Chloroflexota thioesterase: substitutions in a 66-residue minibinder

The target is a thioesterase from Chloroflexota, shown here as a chain that may be one domain of the full protein. Thioesterases are enzymes that hydrolyse thioester bonds.

Target sequence: MASAIPTGLTHEMMATVTEDMSPPHLKGAAVLSTPAMISLMEQCALQAMLPYLDPGETTVGTEVCVTHDAALRVGQQVTIRARFQGVEGRRYVWEVEALGPDGRRIGGGTHKRAVVSLARLGGQGG

The binder is a minibinder, a small protein built mostly of β-strands.

Starting design: DDIEFLDYYKRKNYKMYLYKVKYKGKEYLLEIYFIKKIFGYVILLVLSPLDDPFKSEVVSYKEFLI

Predicted complex (target, then binder):
């Protein structure tokens, strides 16, 4: 880490729900799937952390504790919000939310990430 | 309490195994995802009530580095 992340730091990203983000087991349900929602939350938290990392660093997810609270249809926009809560040991704790176009909560909870070295991921940390 | 395999799904970046779980008299869908990542994979477990599959909870998430 090149610098500390300010507590309460907030980052947002927006995406349009696409058909490939829909659930495989609910045929005809053209809605945002849970794993796609989580992927967007992970991307949002990673984006928020990037300016604070040292060269050659990235982050990996260590915990996702969220609920999926409402459907959001293919073609609708989702806003992902990540807010930094603090550090627990080596884990950076984020509050994450997914919001619909009217601000309705689609899902959310807590997501934790750890900083890792790309050199170690490239097969040296084995 | 019991667990019944229902189906298997494959997408470009993940596999998912679908189960029906009976726990304390209530039935749930359990979705077990194996998700490809650039530096490893994630095992994700999602639980939802059988009668309301759009309201679910992540019950486990673990990333494994390779």
């Amino acid at each position: 880490m090149a610098s500390a992340i300010p507590t309460g730091l907030t980052h947002e990203m927006m995406a349009t729900v696409t058909e490939d983000m829909s659930p495989p087991h609910l045929k005809g349900a053209a809605v945002l799937s849970t794993p796609a929602m989580i992927s967007l939350m992970e991307q949002c938290a990673l984006q928020a952390m990037l300016p604070y990392l040292d060269p050659g660093e990235t982050t990996v997810g260590t915990e996702v504790c969220v609920t999926h609270d409402a459907a959001l249809r293919v073609g609708q926009q989702v806003t992902i919000r990540a807010r930094f809560q603090g550090v627990e040991g080596r884990r950076y704790v984020w509050e994450v939310e997914a919001l619909g176009p009217d601000g309705r909560r689609i899902g959310g909870g807590t997501h934790k990430r750890a900083v890792v070295s790309l050199a170690r991921l490239g097969g040296q940390g084995g | 309490d019991d667990i019944e395999f229902l189906d298997y799904y494959k997408r470009k970046n993940y596999k998912m195994y679908l189960y029906k779980v009976k726990y304390k008299g209530k039935e749930y869908l359990l979705e077990i995802y194996f998700i490809k990542k650039i530096f490893g994979y994630v095992i994700l477990l999602v639980l939802s009530p059988l009668d309301d599959p759009f309201k679910s909870e992540v019950v486990s998430y673990k990333e494994f580095l390779i």

Every structure and every binding effect on this page is inferred by computation; none has been observed in an experiment.

The site on the target combines a loop (P23, P24, H25, L26), a helix that presents T34, P35, I38 and E42, a strand running from V64 to H68, and a greasy patch at L118 and L121. In the starting design, binder strand 5 lies along the target strand: S56 pairs backbone to backbone with H68, and V58 does the same with V66. Binder Y9, R11, M16, L18 and E31 cover the P24 and H25 loop, Y33 and L44 meet P35, K37 forms a salt bridge with E42, and F39 reaches L118 and L121. Each variant below is built on the best design so far and replaces it only if it is predicted to bind better.

Y to H at position 61 with I to V at position 66, applied together to this binder, is predicted to yield a looser binder of the target. Y61, on strand 5, hydrogen-bonds to target E42 and lies against E42, G61, T62, E63 and V64; H61 keeps only V64. Position 66 grazes L121 before and after. The smaller ring probably covers less of the target, but the two substitutions are not separated here.

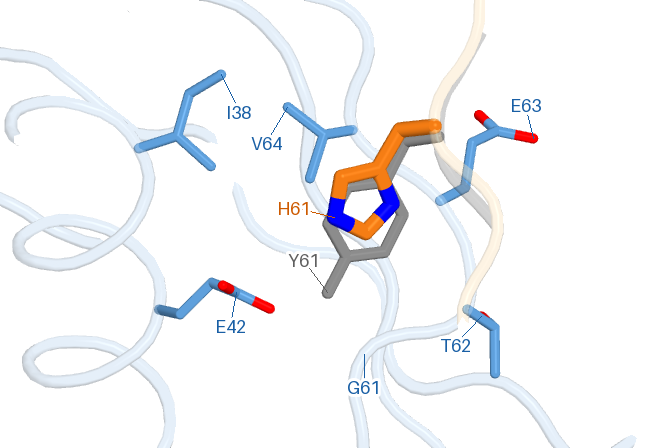
Close-up of Y61H, with the old side chain in gray, the new one in orange and target residues I38, E42, G61, T62, E63 and V64 in blue. Dashes in these pictures mark polar contacts in a single prediction; the text counts only contacts that most of the models share.

Entry E to D at position 27: predicted effect neutral for binding. This strand 3 residue has no steady contact with the target as either E or D. The substitution keeps the negative charge and shortens the side chain by one carbon, so little change is expected.

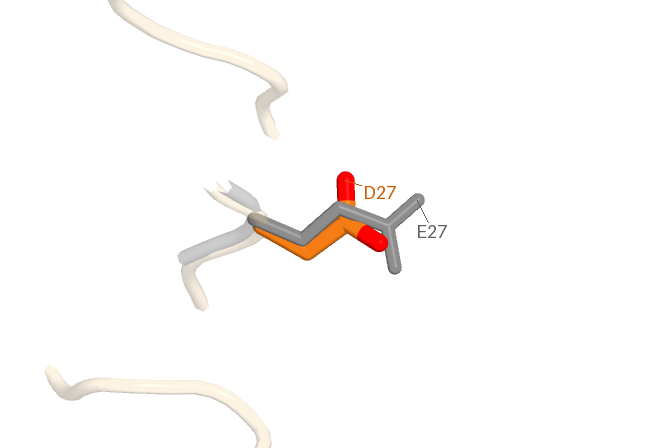
Close-up of E27D, where no target residue is close enough to be drawn.

The R to A variant at position 11 is predicted to be a weaker binder than the best design so far. From strand 1, the R11 side chain hydrogen-bonds to the backbone of target S22 and lies along P24. A11 does neither, probably because it is too short and has no polar group to offer. Binder Y14 picks up a contact with P35, which does not appear to compensate.

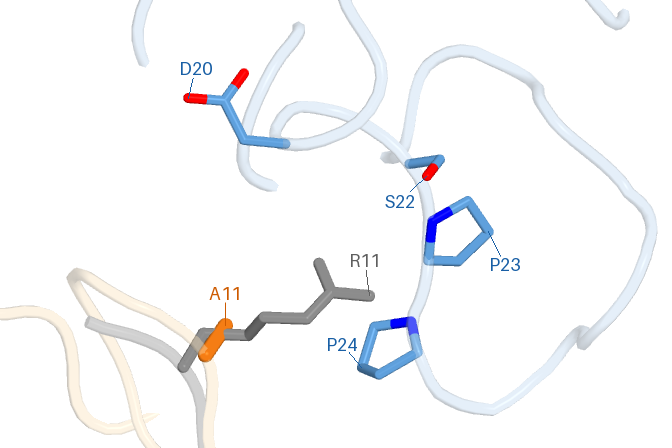
Close-up of R11A with target residues D20, S22, P23 and P24.

E to R at position 63, applied to this binder, is predicted to yield a tighter binder of the target. E63, on strand 5, rests on target V60 and hydrogen-bonds to the backbone of G61, but it also sits near E42, another negative charge. R63 keeps V60 and gives up the G61 bond, while Y14 gains contact with P35. Relief of the repulsion from E42 is a likely reason. R63 is carried forward.

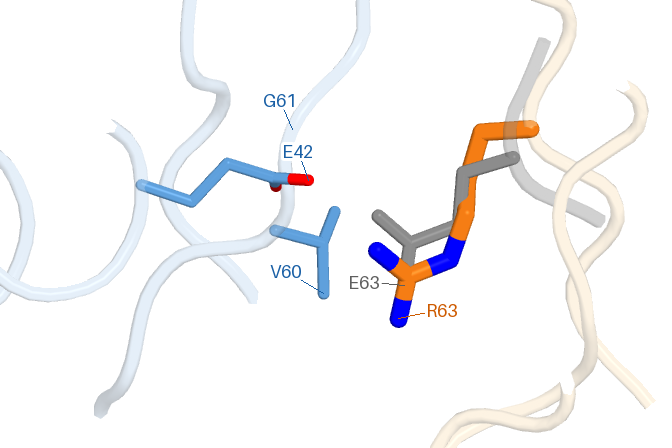
Close-up of E63R with target residues E42, V60 and G61.

Entry Y to F at position 9: predicted effect neutral for binding. Y9, on strand 1, lies against target P24 and H25, and F9 does the same. The two side chains differ only by a hydroxyl, which seems to contribute little here; the aromatic ring is what they share.

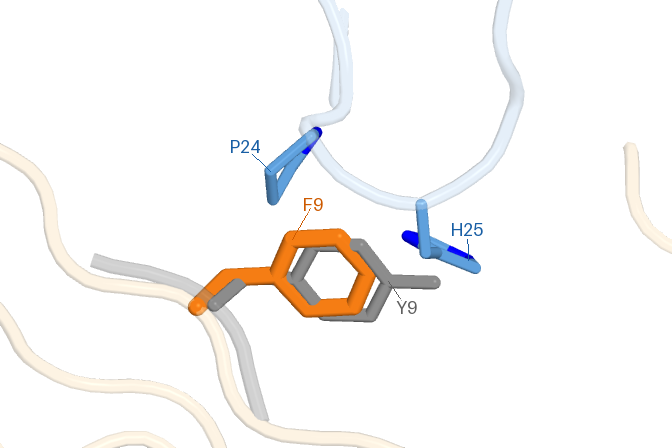
Close-up of Y9F with target residues P24 and H25.

The L to Y variant at position 29 is predicted to be no different from the best design so far in binding. Neither side chain makes a steady contact with the target from this place on strand 3. Binder E57 loses its contact with target T67, with no visible cost. The position appears to lie outside the working interface.

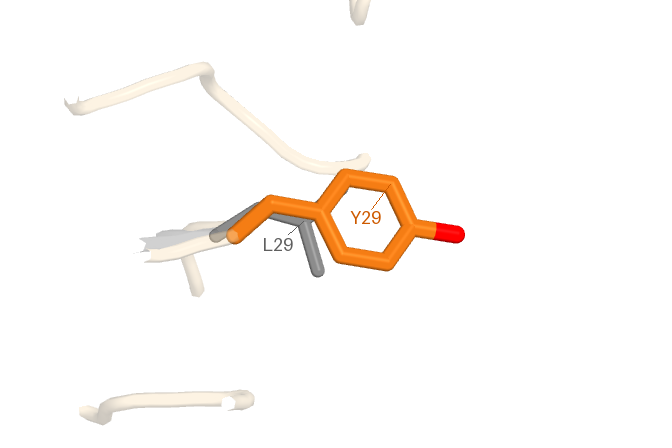
Close-up of L29Y, where no target residue is close enough to be drawn.

Y to L at position 61, applied to this binder, is predicted to yield a far looser binder of the target. L61 loses the hydrogen bond to E42 and all the packing Y61 has around G61 to V64. Other contacts shift too: R11 no longer bonds to the S22 backbone, Y14 leaves P35, and V58 trades V64 for I38. Leucine is smaller and cannot hydrogen-bond through its side chain, which plausibly explains much of the loss.

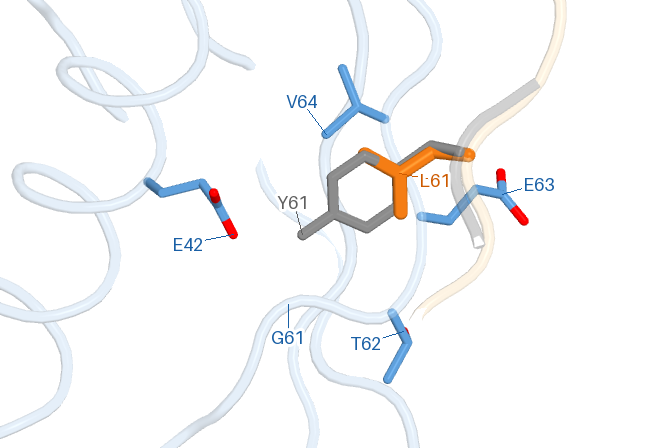
Close-up of Y61L with target residues E42, G61, T62, E63 and V64.

Entry S to N at position 56: predicted effect strongly unfavorable for binding. S56 begins the strand 5 pairing, with a hydrogen bond to target T34 and a backbone pairing with H68. N56 keeps both, and the only listed loss is Y14's contact with P35. The contacts therefore do not explain so large a drop; the extra bulk of asparagine may fit poorly.

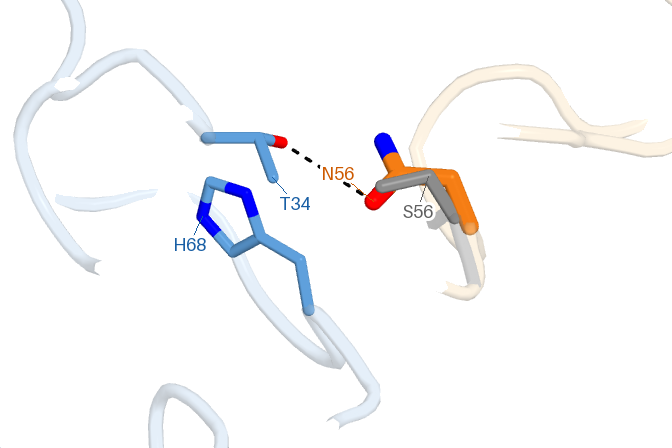
Close-up of S56N with target residues T34 and H68.

The variant with Y to R at both position 33 and position 61 is predicted to be a much weaker binder than the best design so far. Y33 normally rests on target P35, and Y61 serves E42 and its neighbors. With both replaced, the model no longer settles on a dependable placement of the binder, so no new contacts can be read. Two aromatic rings are lost at once, and their shares of the damage cannot be told apart.

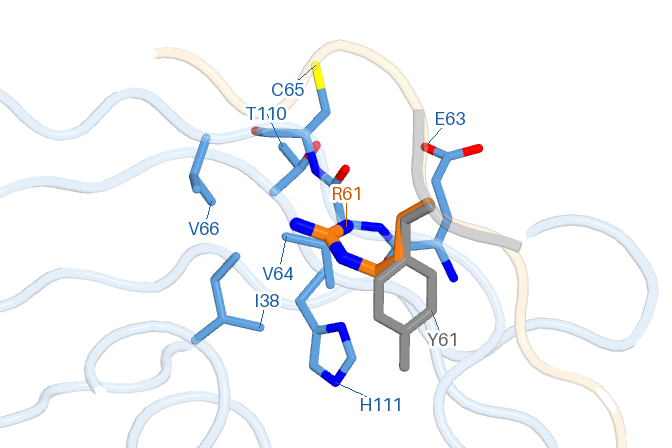
Close-up of Y61R, the variant laid onto the earlier design's pose, with target residues I38, E63, V64, C65, V66, T110 and H111.

Y to F at position 33, applied to this binder, is predicted to yield a looser binder of the target. F33 still lies on P35, though Y14 loses its own contact there. The substitution removes only a hydroxyl, so that group probably matters, yet no hydrogen bond to the target is seen for it. The contacts leave the reason open.

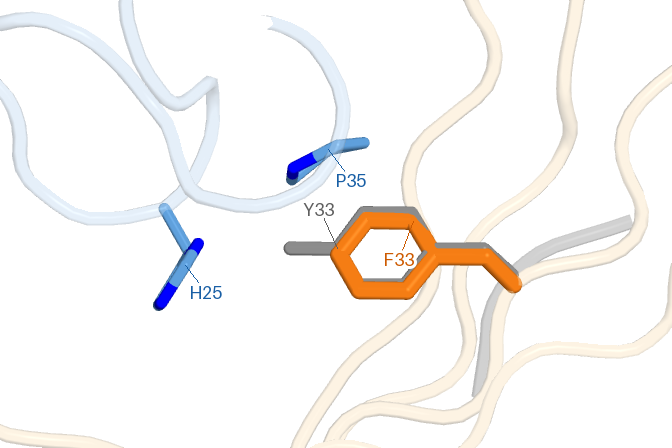
Close-up of Y33F with target residues H25 and P35.

Entry Y to T at position 9: predicted effect unfavorable for binding. T9 still touches P24 but no longer reaches H25. Nearby, E31 loses its hydrogen bond to H25 and Y14 its contact with P35. Since phenylalanine at this position is predicted to match tyrosine, the missing ring is the likelier problem, not the missing phenol hydroxyl.

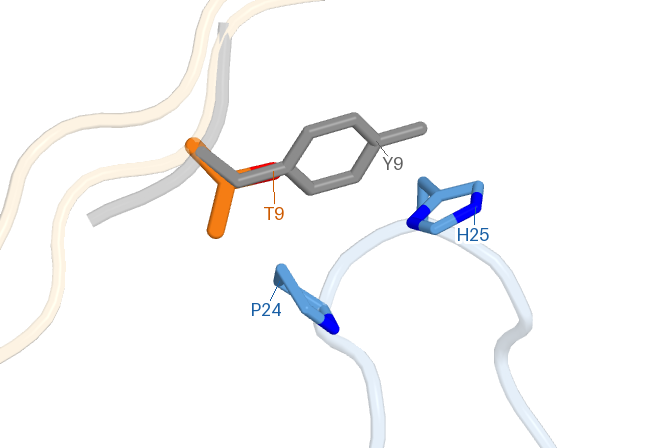
Close-up of Y9T with target residues P24 and H25.

The F to L variant at position 54 is predicted to be no different from the best design so far in binding. F54, in the loop before strand 5, lies against target L26, A29, V31 and A71. L54 only grazes V31, H68 and A71, and Y14 again leaves P35. The thinner contact might suggest a loss, but none is predicted, and the contacts do not say why.

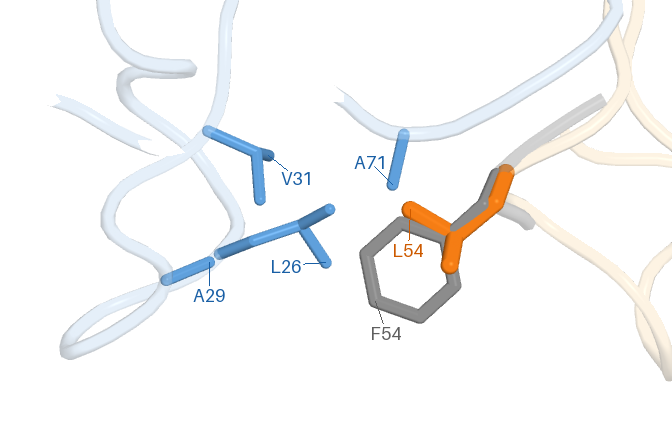
Close-up of F54L with target residues L26, A29, V31 and A71.

F to Y at position 54 with E to R at position 57, applied together to this binder, is predicted to yield a tighter binder of the target. Y54 keeps L26, A29 and V31 but not A71; R57, on strand 5, stays on T67 as E57 does. Y14 loses P35. Nothing in these contacts accounts for the gain, and the pair is not split, so neither substitution can claim it. Both are carried forward.

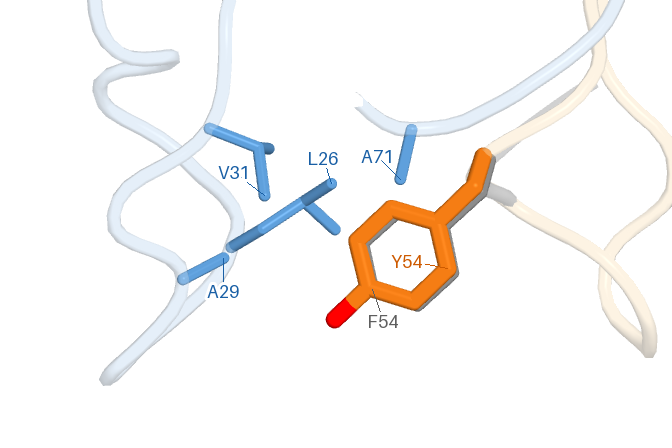
Close-up of F54Y with target residues L26, A29, V31 and A71.

Entry L to Y at position 29, now on the updated design: predicted effect neutral for binding. L29 grazes target H25 at most, and Y29 has no steady contact. The result matches the earlier one at this position, which fits a residue at the margin of the interface.

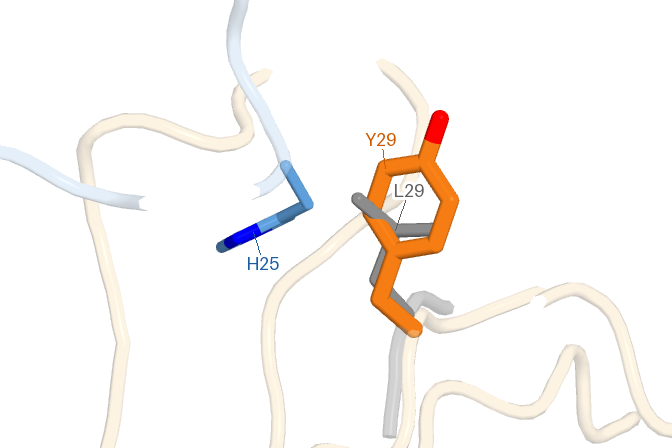
Close-up of L29Y with target residue H25.

The S to E variant at position 56 is predicted to be a much weaker binder than the best design so far. E56 loses both the hydrogen bond to T34 and the backbone pairing with H68. The neighboring loop moves as well: P53 leaves L26, and Y54 swaps L26 and A29 for H68, D69 and A70. A larger, negatively charged side chain probably cannot be accommodated where serine fits.

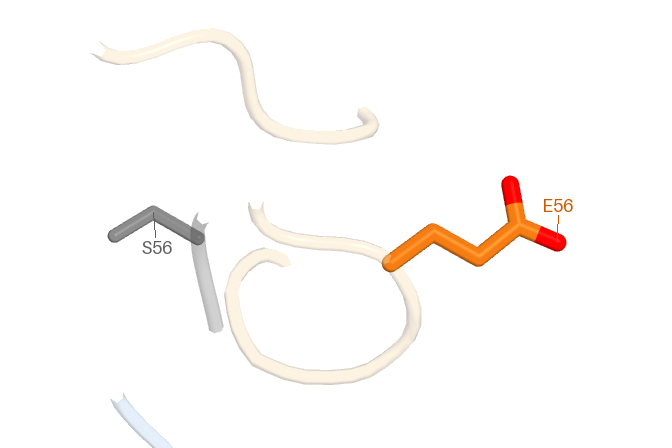
Close-up of S56E, the old binder laid onto the new pose, where no target residue is close enough to be drawn.

P to E at position 53, applied to this binder, is predicted to yield a far looser binder of the target. P53, in the loop before strand 5, lies against target L26, and E53 still does. Elsewhere, E31 loses its hydrogen bond to H25 and L65 its contact with V60. Placing a charge beside a greasy leucine is a plausible part of the cost.

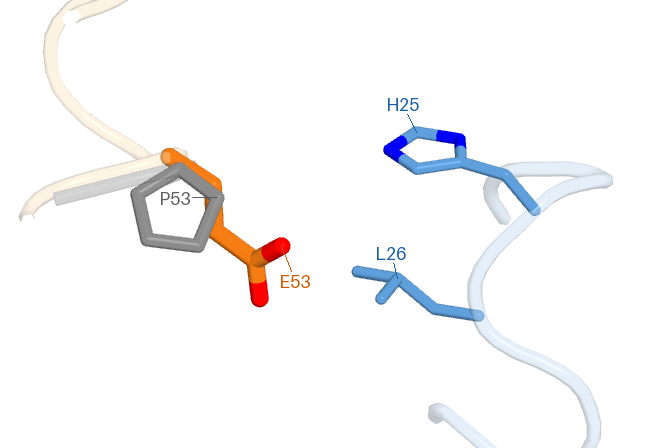
Close-up of P53E with target residues H25 and L26.

Entry S to L at position 56: predicted effect strongly unfavorable for binding. L56 rests on T67 but loses the T34 bond and the H68 pairing. R57 now hydrogen-bonds to T34 and moves from T67 to H68, V59 reaches I38, P53 leaves L26, and Y54 leaves A29. Asparagine, glutamate and leucine are all larger than serine and all are predicted to do far worse, so size is the likeliest common fault.

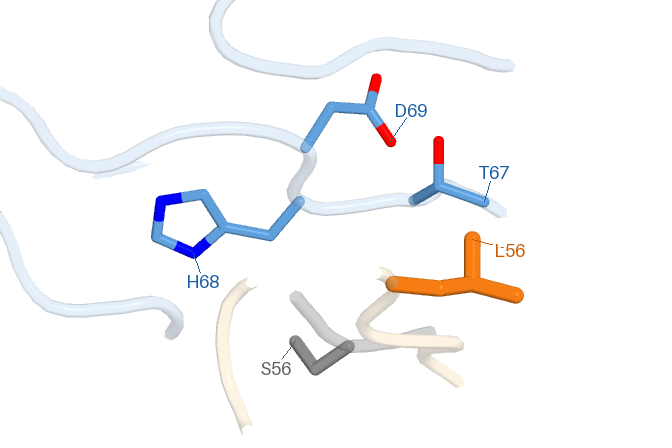
Close-up of S56L, the old binder laid onto the new pose, with target residues T67, H68 and D69.

The Y to F variant at position 9, repeated on the updated design, is predicted to be no different from the best design so far in binding. F9 again covers P24 and H25, and Y14 gains P35. As before, the ring seems to be enough without the hydroxyl.

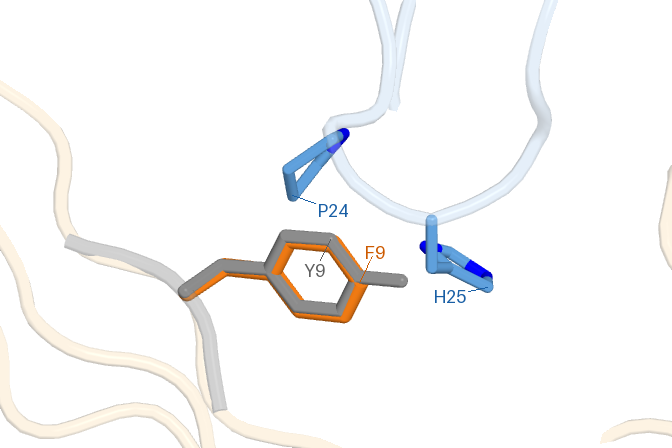
Close-up of Y9F with target residues P24 and H25.

E to Q at position 31, applied to this binder, is predicted to yield a tighter binder of the target. E31, on strand 3, hydrogen-bonds to target H25 and lies against it; Q31 keeps the packing but not the bond. The lost bond would suggest the opposite result, so the benefit may come from removing the negative charge, though the contacts do not show this. Q31 is carried forward.

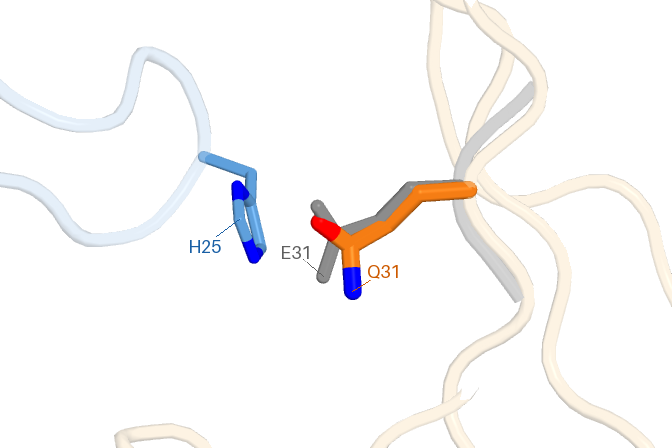
Close-up of E31Q with target residue H25.

The overall best design is therefore this last one, which carries E31Q, F54Y, E57R and E63R. It is predicted to bind far better than the starting design, with a confidently modelled interface.

Final design: DDIEFLDYYKRKNYKMYLYKVKYKGKEYLLQIYFIKKIFGYVILLVLSPLDDPYKSRVVSYKRFLI

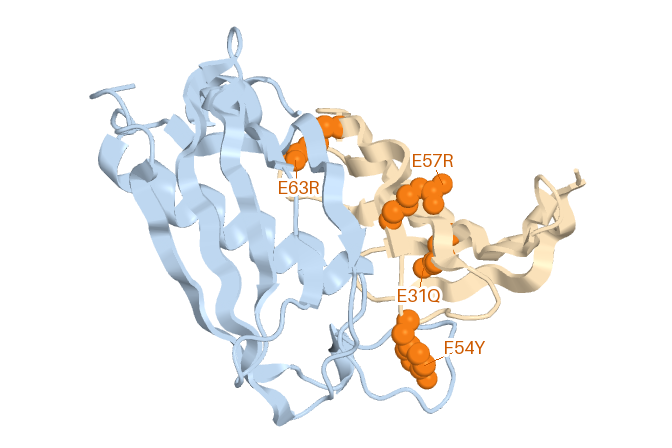
The whole final complex, with the target in pale blue, the binder in pale orange and the side chains that differ from the start as orange spheres.

What this target wants from a binder, as far as the predictions favor anything, begins with strand 5. Position 56 should stay serine, as every larger residue tried there is predicted to be very costly. Position 61 should stay tyrosine, which combines a broad ring with a hydrogen bond to E42; leucine alone is predicted to be far worse, and histidine and arginine also do badly, though each was tried alongside another substitution. At position 63, near E42, arginine is favored over glutamate.

Around the P24 and H25 loop, position 9 needs an aromatic ring, either tyrosine or phenylalanine, and position 11 favors arginine over alanine. Position 31 favors neutral glutamine over glutamate. Tyrosine is favored over phenylalanine at position 33, against P35, for reasons the contacts leave unclear. Proline suits position 53, beside L26, and glutamate there is best avoided.

Some lessons stay looser. Y54 and R57 are favored as a pair, with their separate shares unknown, and leucine at 54 is predicted to cost nothing in the earlier design. Positions 27 and 29 tolerate the substitutions tried. K37 against E42, F39 against L118 and L121, L44 against P35 and I38, and V58 along the target strand also hold the modelled interface together, but none of them was varied, so their importance is inferred from contacts alone.